User: What chemical problem does this site on the DUF721 domain-containing protein from the Bacteroidota/Chlorobiota group pose for an antibody Fv?

Target: MVLIDFRKHAKKQTTLHDEIGDLIGAIKKQKKERFDFWYLAVGEKIGKIAAPTFKKHGVLYVTVVNPVSRFELTRMKQEILEKVNGILDENKKLKDIIFK

Starting design: VH: EVQLVQSGAEVKKPGASVKVSCKASGYTFTDSTIHWVRQAPGQGLEWMGRIDLEDGETNYAQKFQGRVTMTRDTSISTAYMELSRLRSDDTAVYYCARNGQIYWGQGTLVTVSS VL: QSVLTQPPSVSEAPRQRVTISCSGSSSDIGSDNFHWYQQLPGKAPKLLIYYPKYLFAGVSDRFSGSKSGTSASLAISGLQSEDEADYYCAAWDTAVNEGVFGGGTKLTVL

Co-folded model of the target and the binder:
Amino acid sequence: MVLIDFRKHAKKQTTLHDEIGDLIGAIKKQKKERFDFWYLAVGEKIGKIAAPTFKKHGVLYVTVVNPVSRFELTRMKQEILEKVNGILDENKKLKDIIFK
Amino acid sequence: EVQLVQSGAEVKKPGASVKVSCKASGYTFTDSTIHWVRQAPGQGLEWMGRIDLEDGETNYAQKFQGRVTMTRDTSISTAYMELSRLRSDDTAVYYCARNGQIYWGQGTLVTVSS
Amino acid sequence: QSVLTQPPSVSEAPRQRVTISCSGSSSDIGSDNFHWYQQLPGKAPKLLIYYPKYLFAGVSDRFSGSKSGTSASLAISGLQSEDEADYYCAAWDTAVNEGVFGGGTKLTVL
Repeated sequence: MVLIDFRKHAKKQTTLHDEIGDLIGAIKKQKKERFDFWYLAVGEKIGKIAAPTFKKHGVLYVTVVNPVSRFELTRMKQEILEKVNGILDENKKLKDIIFK
Repeated sequence: EVQLVQSGAEVKKPGASVKVSCKASGYTFTDSTIHWVRQAPGQGLEWMGRIDLEDGETNYAQKFQGRVTMTRDTSISTAYMELSRLRSDDTAVYYCARNGQIYWGQGTLVTVSS
Repeated sequence: QSVLTQPPSVSEAPRQRVTISCSGSSSDIGSDNFHWYQQLPGKAPKLLIYYPKYLFAGVSDRFSGSKSGTSASLAISGLQSEDEADYYCAAWDTAVNEGVFGGGTKLTVL
């Protein structure tokens, strides 16, 4: 087990704050890169109100900012699925999208 | 934001092998694929094969079966294409491409000359 | 062997409309993985249209695509000099599990 020297970290509190900010930024970038096909398929407008959170067994789970938008996107599911699957390789195609 | 950066140009003699690298920014592991496509001077695009970065499975075009090997190192987000027993008609720009051939690398010129 | 056939070249005057054809088979053009690419001189290919009619993000709506049966078409309206490029159709061939490109079409804007 590697112990962190708290004296060094406390002494560089602003550096630790910057490291946390850098980590949060890296996580957001990685999430966007992992699900880049979503934003490419649905565009900026839908991308701002609906963001994928995870994929499980070929199903993409997408969090939507409000219930009205969730209902409307669910009604559009087949078109959205077709668009997303048109971008994905044949062995990576989604079975379904769940808006939650 | 998403970039594929390929290794530099190479000059090879007939009978040699070449290994081209393709580094994806930001990922050490992903559920995407890398396709390899080449283009001889003045010619069209020719699909060579693909590798699934998640499990390492490959599909090779029949023309290259037995001469091409595609691998990846997920720890450094890098895919590789090795072409063996080179001949002059293997002179081409070699491209890598990701996610249904959406993102393309800059290309690697491989020149095979005696 | 899977073959996608394109005319080697097409030409048309500025502001006019041009179409580029692609013919193949049910296993390639008929599959769900069919695309059009633009390749500017000295550049890597760029995705224009995926799954017959959808424009890729940032692509001008002067570009449109269609496919039916074993044929596909790329149309470019309002031709501009910057549209001079090579254009490729491409598919995943489900019969052999291979990618395939058409031979390419050089577009000249007169």

Advisor: Acidic and basic side chains sit close together, so a charge that suits one may repel its neighbor. The target presents a loop, Leu88 to Lys93, beside helical surfaces that mix charges with hydrophobic Leu40 and Ile87. The heavy chain (HC) and light chain (LC), each numbered sequentially, must replace the water these polar groups give up on binding. All structures and binding effects here are computed, not measured.

User: With the starting design as the parent, what comes of HC asparagine 99 to arginine plus LC tyrosine 51 to glutamate?

Advisor: Predicted binding stays about the same. In CDR-H3, Arg99 turns a hydrogen bond with target Asp36 into a salt bridge and reaches the Arg34 backbone and Phe37. In CDR-L2, Glu51 pairs with target Lys93. Lost contacts, including LC Asn33's bond to the target Leu88 backbone, may offset these additions. The parent stays.

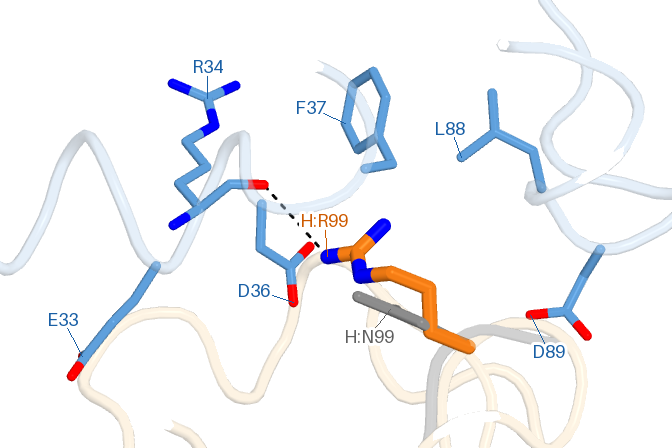
HC asparagine 99 to arginine near target Arg34, Asp36 and Phe37, with the old side chain gray, the new one orange and target residues blue. Only one of the repeated predictions is pictured each time, with dashes for its possible hydrogen bonds; the text goes by what most predictions agree on, which may be fewer bonds.

User: What about HC threonine 33 to lysine?

Advisor: The modelled interaction gets weaker. This CDR-H1 threonine hydrogen-bonds to target Asp89. Lysine bonds to Asn91 instead, while HC Asp52 loses its own bond there. The long side chain probably overshoots Asp89, and it brings a positive charge near target Lys92.

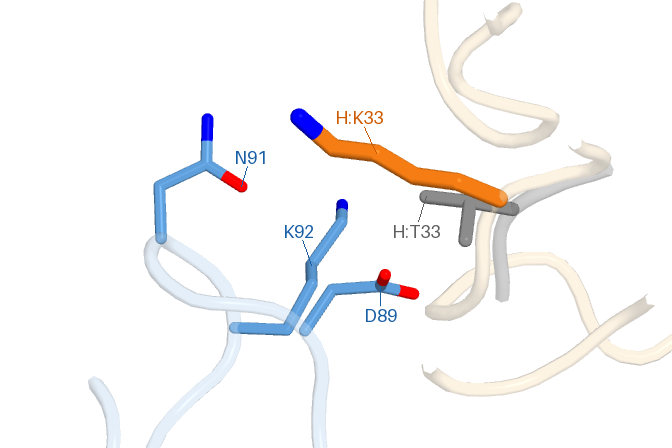
HC threonine 33 to lysine beside target Asp89, Asn91 and Lys92.

User: And HC aspartate 31 to tryptophan with HC arginine 50 to histidine?

Advisor: That variant is predicted to bind worse. Trp31 lies against target Arg34 and Lys55, where aspartate only grazed Lys92. In CDR-H2, however, the shorter, mostly neutral His50 gives up arginine's salt bridge to target Glu90, a plausible cost that the pair cannot isolate.

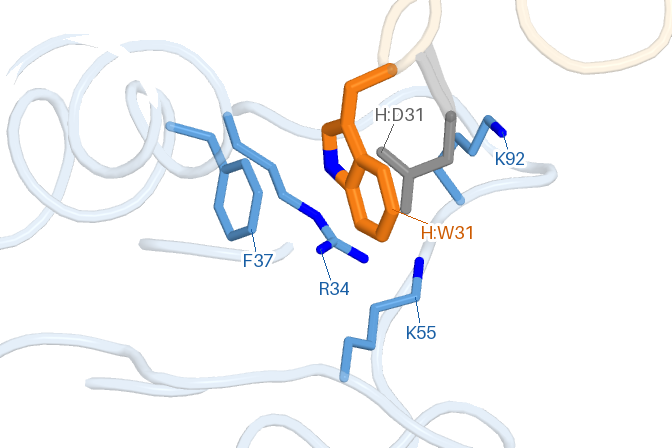
HC aspartate 31 to tryptophan with target Arg34, Phe37, Lys55 and Lys92.

User: How does HC threonine 33 to leucine fare with LC tryptophan 92 to arginine?

Advisor: The result is a predicted loss. Leucine touches target Asp89 but cannot hydrogen-bond to it. In CDR-L3, Arg92 forms a salt bridge with target Glu90, while HC Arg50 loses its own, so one ion pair merely replaces another.

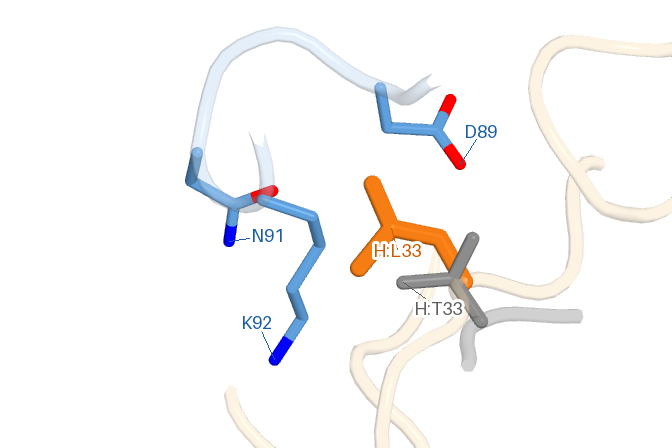
HC threonine 33 to leucine beside target Asp89, Asn91 and Lys92.

User: Suppose HC glycine 100 to asparagine is paired with LC tyrosine 54 to phenylalanine.

Advisor: This is expected to reduce affinity. Asn100 keeps glycine's backbone bond to target Asp89 and adds one to the Gly86 backbone, while Phe54 lacks the hydroxyl that bonded to target Glu82. Elsewhere, links to target Glu90, Asp36 and Leu88 break, perhaps because a side chain at HC 100 shifts the fit.

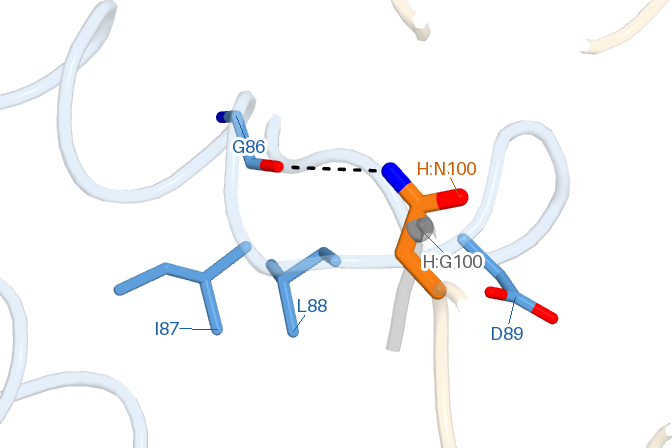
HC glycine 100 to asparagine beside target Gly86 through Asp89.

User: What follows from HC aspartate 31 to glutamine and HC glutamate 54 to tryptophan?

Advisor: Modelled binding weakens. Glu54 in CDR-H2 forms a salt bridge with target Lys92, which tryptophan only brushes, and Gln31 makes just glancing contact. Removing acids from beside target Arg34 and Lys92 probably sacrifices electrostatic attraction.

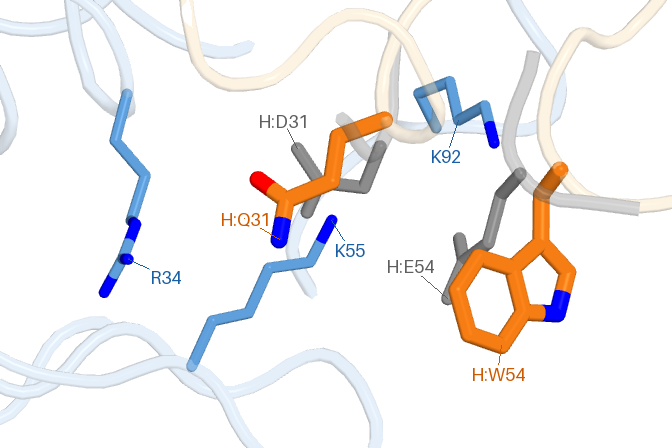
HC aspartate 31 to glutamine and glutamate 54 to tryptophan with target Arg34, Lys55 and Lys92.

User: And HC tyrosine 27 to arginine with LC tyrosine 51 to arginine?

Advisor: The pair is predicted to bind worse. In CDR-H1, Arg27 keeps tyrosine's contact with target Gln30 but not Glu33. Arg51 bonds to the target Glu82 backbone. Neither new charge finds a salt bridge, and HC Arg50's bridge to target Glu90 disappears.

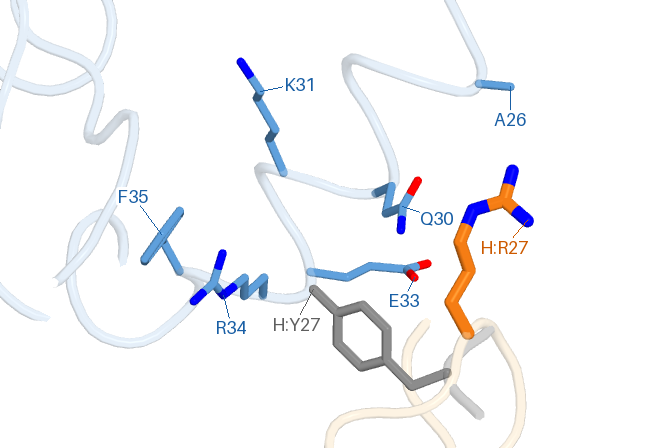
HC tyrosine 27 to arginine near target Gln30, Glu33 and Arg34.

User: What happens with HC arginine 50 to leucine and HC isoleucine 102 to proline?

Advisor: The predicted loss is large. No reliable bound arrangement emerges, so new contacts cannot be read. Leucine cannot replace Arg50's salt bridge to target Glu90, and proline might distort CDR-H3 where Ile102 meets target Leu40 and Ile87.

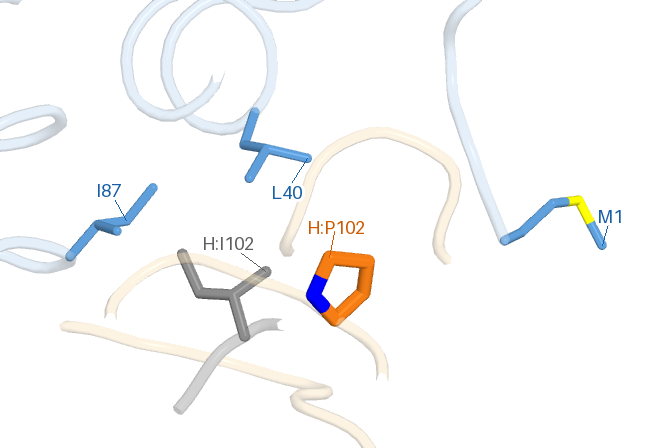
HC isoleucine 102 to proline with target Met1, Leu40 and Ile87.

User: How about HC serine 32 to tyrosine with HC glutamate 54 to proline?

Advisor: Affinity is expected to fall. Serine scarcely reaches the target, whereas Tyr32 bonds to Asp36 and the Arg34 backbone and rests against Phe37. But Pro54 abandons the salt bridge to target Lys92, and HC Tyr103 loses its bond to Asp36, which together may outweigh the additions.

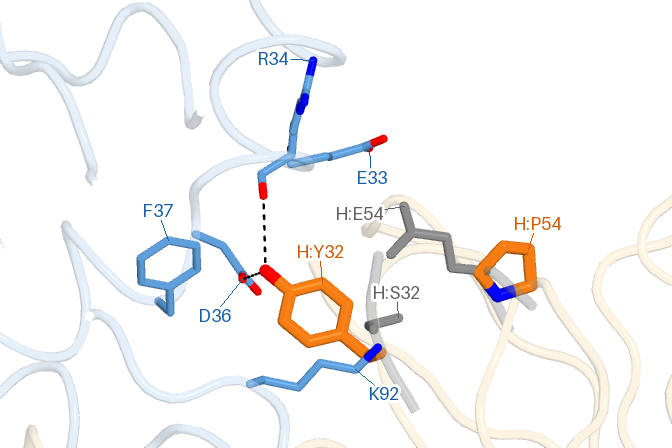
HC serine 32 to tyrosine and glutamate 54 to proline with target Arg34, Asp36, Phe37 and Lys92.

User: What do HC arginine 50 to threonine and LC asparagine 33 to lysine do?

Advisor: They weaken the modelled interaction. In CDR-L1, Lys33 bonds to the target backbone at Asn85, Gly86 and Leu88 but drops asparagine's bond to Lys93, which LC Asp32 now pairs with. Thr50 makes no lasting contact. Every replacement of HC Arg50 accompanies a predicted loss, though always alongside another mutation.

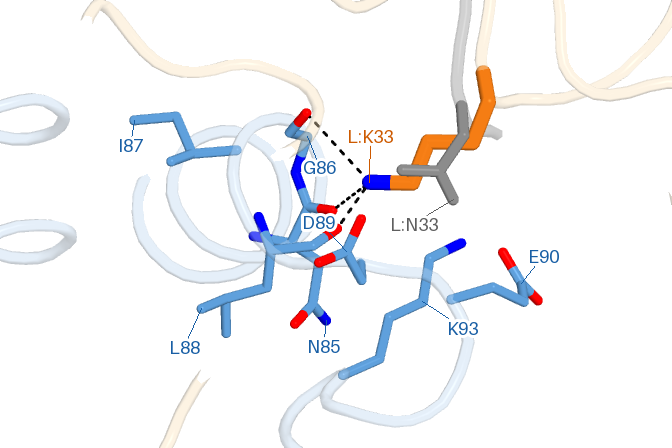
LC asparagine 33 to lysine near target Asn85, Gly86, Leu88 and Lys93.

User: What does LC tryptophan 92 to arginine do alone?

Advisor: It is predicted to bind worse. Tryptophan lies against target Glu90, and arginine adds a salt bridge there, but HC Arg50 again loses its bridge. The arginines seem to compete for the same carboxylate. Hydrogen bonds to target Asp36 and the Leu88 backbone also go.

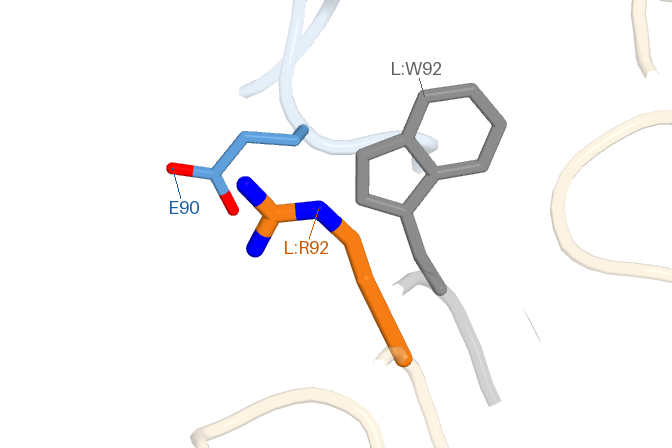
LC tryptophan 92 to arginine beside target Glu90.

User: And HC threonine 33 to asparagine?

Advisor: This brings a predicted gain and becomes the parent. Asparagine retains the hydrogen bond to target Asp89, adds one to Asn91 and touches Lys92. Its compact, neutral amide can both donate and accept hydrogen bonds, which likely suits this loop of mixed charge.

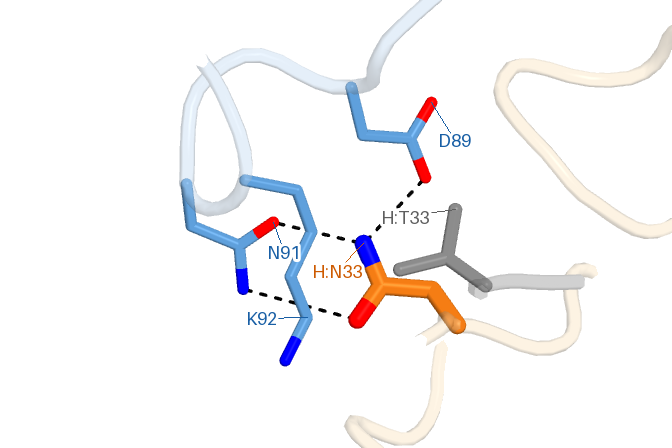
HC threonine 33 to asparagine beside target Asp89, Asn91 and Lys92.

User: On that parent, what about LC tyrosine 54 to phenylalanine?

Advisor: Predicted affinity is essentially unchanged, and the parent stays. The ring still contacts target Lys83, and the lost bond to Glu82 appears dispensable. This points toward HC Asn100 as the cost in the earlier pair, although the parent differs.

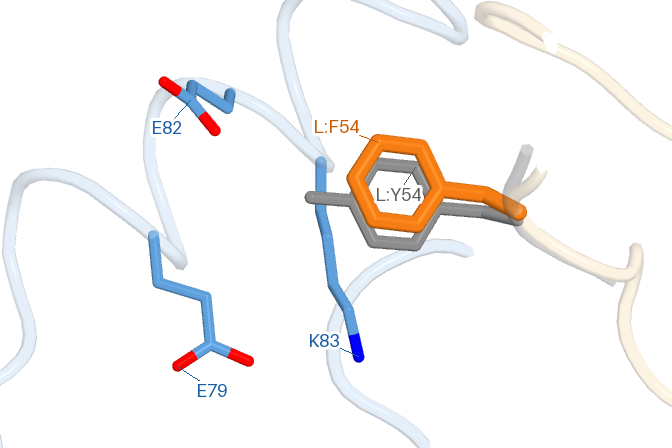
LC tyrosine 54 to phenylalanine near target Glu79, Glu82 and Lys83.

User: What about HC asparagine 33 to histidine with LC asparagine 33 to serine?

Advisor: The modelled interaction gets much weaker. His33 keeps asparagine's contacts, while Ser33 trades the bond to the target Leu88 backbone for one to Glu90. HC Asp52 loses target Asn91, and CDR-H1 loses contact with Gln30 and Arg34. These changes do not readily explain so large a drop.

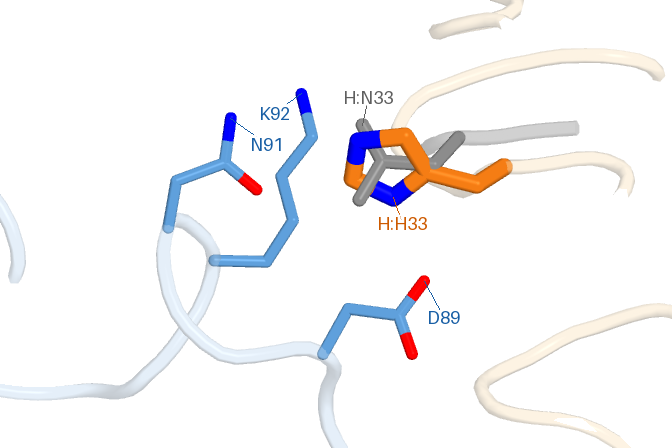
HC asparagine 33 to histidine beside target Asp89, Asn91 and Lys92.

User: And HC aspartate 31 to glutamate with HC asparagine 99 to aspartate?

Advisor: Together they are expected to enhance affinity, and this variant becomes the parent. In the outgoing parent, Asp31 already pairs with target Arg34. The longer glutamate keeps that bridge and adds close packing, while HC Thr28 gains bonds to the target backbone at Glu33 and Arg34. Asp99 loses the bond to target Asp36 and sits near the like-charged Asp89. The contacts favor Glu31 as the explanation, but neither mutation is tested alone.

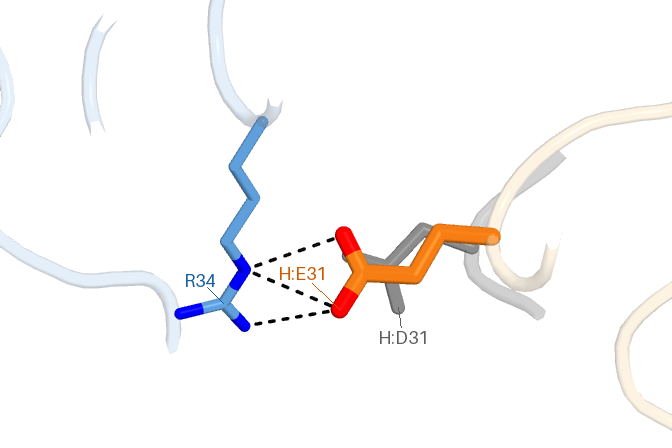
HC aspartate 31 to glutamate beside target Arg34.

User: How does HC threonine 28 to serine fare with HC aspartate 52 to glutamate?

Advisor: A loss is predicted, conservative as both look. Ser28 keeps the backbone link to target Glu33 but loses the bond to Arg34's backbone. Glu52 still bonds to target Asn91, yet both it and HC Glu54 lose their bridges to Lys92. The extra methylene may misplace the carboxylate.

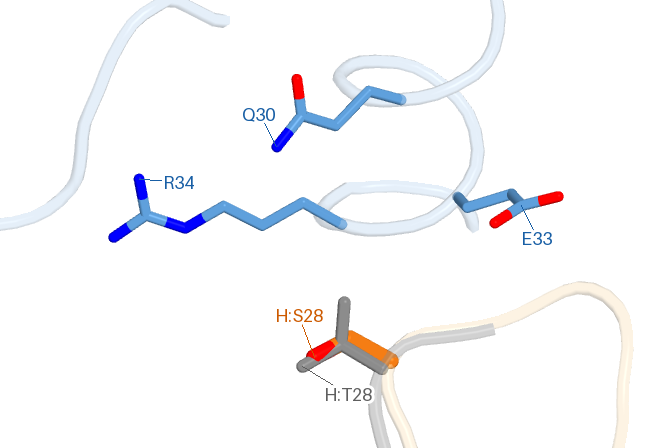
HC threonine 28 to serine near target Gln30, Glu33 and Arg34.

User: What about HC asparagine 33 to tyrosine with HC tyrosine 103 to leucine?

Advisor: That variant is predicted to bind far worse. Tyr33 bonds to target Asn91 but no longer to Asp89, and its bulk may explain why HC His35 and Asp52 lose contacts with the loop. In CDR-H3, Leu103 hardly reaches target Leu40, which tyrosine covered. New contacts elsewhere, including HC Arg50's bridge to Asp89, apparently do not compensate.

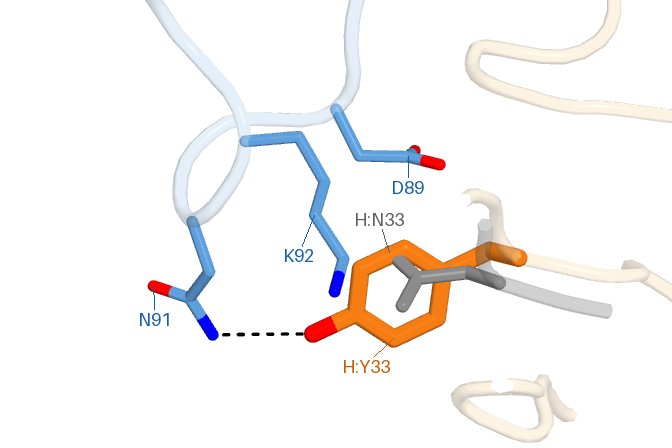
HC asparagine 33 to tyrosine beside target Asp89, Asn91 and Lys92.

User: Which design comes out best overall?

Advisor: The one carrying HC aspartate 31 to glutamate, threonine 33 to asparagine and asparagine 99 to aspartate. It is predicted to bind far better than the start, with a confidently modelled interface.

Final design: VH: EVQLVQSGAEVKKPGASVKVSCKASGYTFTESNIHWVRQAPGQGLEWMGRIDLEDGETNYAQKFQGRVTMTRDTSISTAYMELSRLRSDDTAVYYCARDGQIYWGQGTLVTVSS VL: QSVLTQPPSVSEAPRQRVTISCSGSSSDIGSDNFHWYQQLPGKAPKLLIYYPKYLFAGVSDRFSGSKSGTSASLAISGLQSEDEADYYCAAWDTAVNEGVFGGGTKLTVL

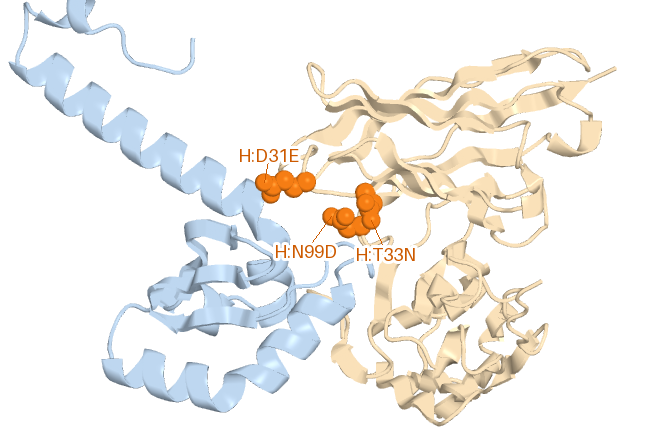
The whole final complex, with the target pale blue, the binder pale orange and side chains that differ from the start as orange spheres.

User: So what does this target want from a binder?

Advisor: The predictions favor precisely sized polar groups around the target loop. HC Asn33, the only gain isolated to one mutation, bonds to Asp89 and Asn91, with HC His35 and the Gly100 backbone also holding Asp89. Target Glu90 suits HC Arg50 with LC Trp92 alongside, Lys92 suits the acids HC Asp52 and Glu54, and LC Asn33 links the Leu88 backbone and Lys93.

On the helices, the favored design sets HC Glu31 and Thr28 against target Arg34, and HC Arg98 against Asp36. Aromatic rings supply the packing: HC Tyr103 and LC Phe56 at target Leu40, LC Tyr50 at Ile87, and LC 54, with or without its hydroxyl, at Lys83.

The predictions discourage long or bulky side chains at HC 33, a rival arginine near target Glu90, and surrendering the salt bridges to Glu90 or Lys92, though much of that evidence comes from paired mutations. New contacts tend to pay off only when the network around the loop survives.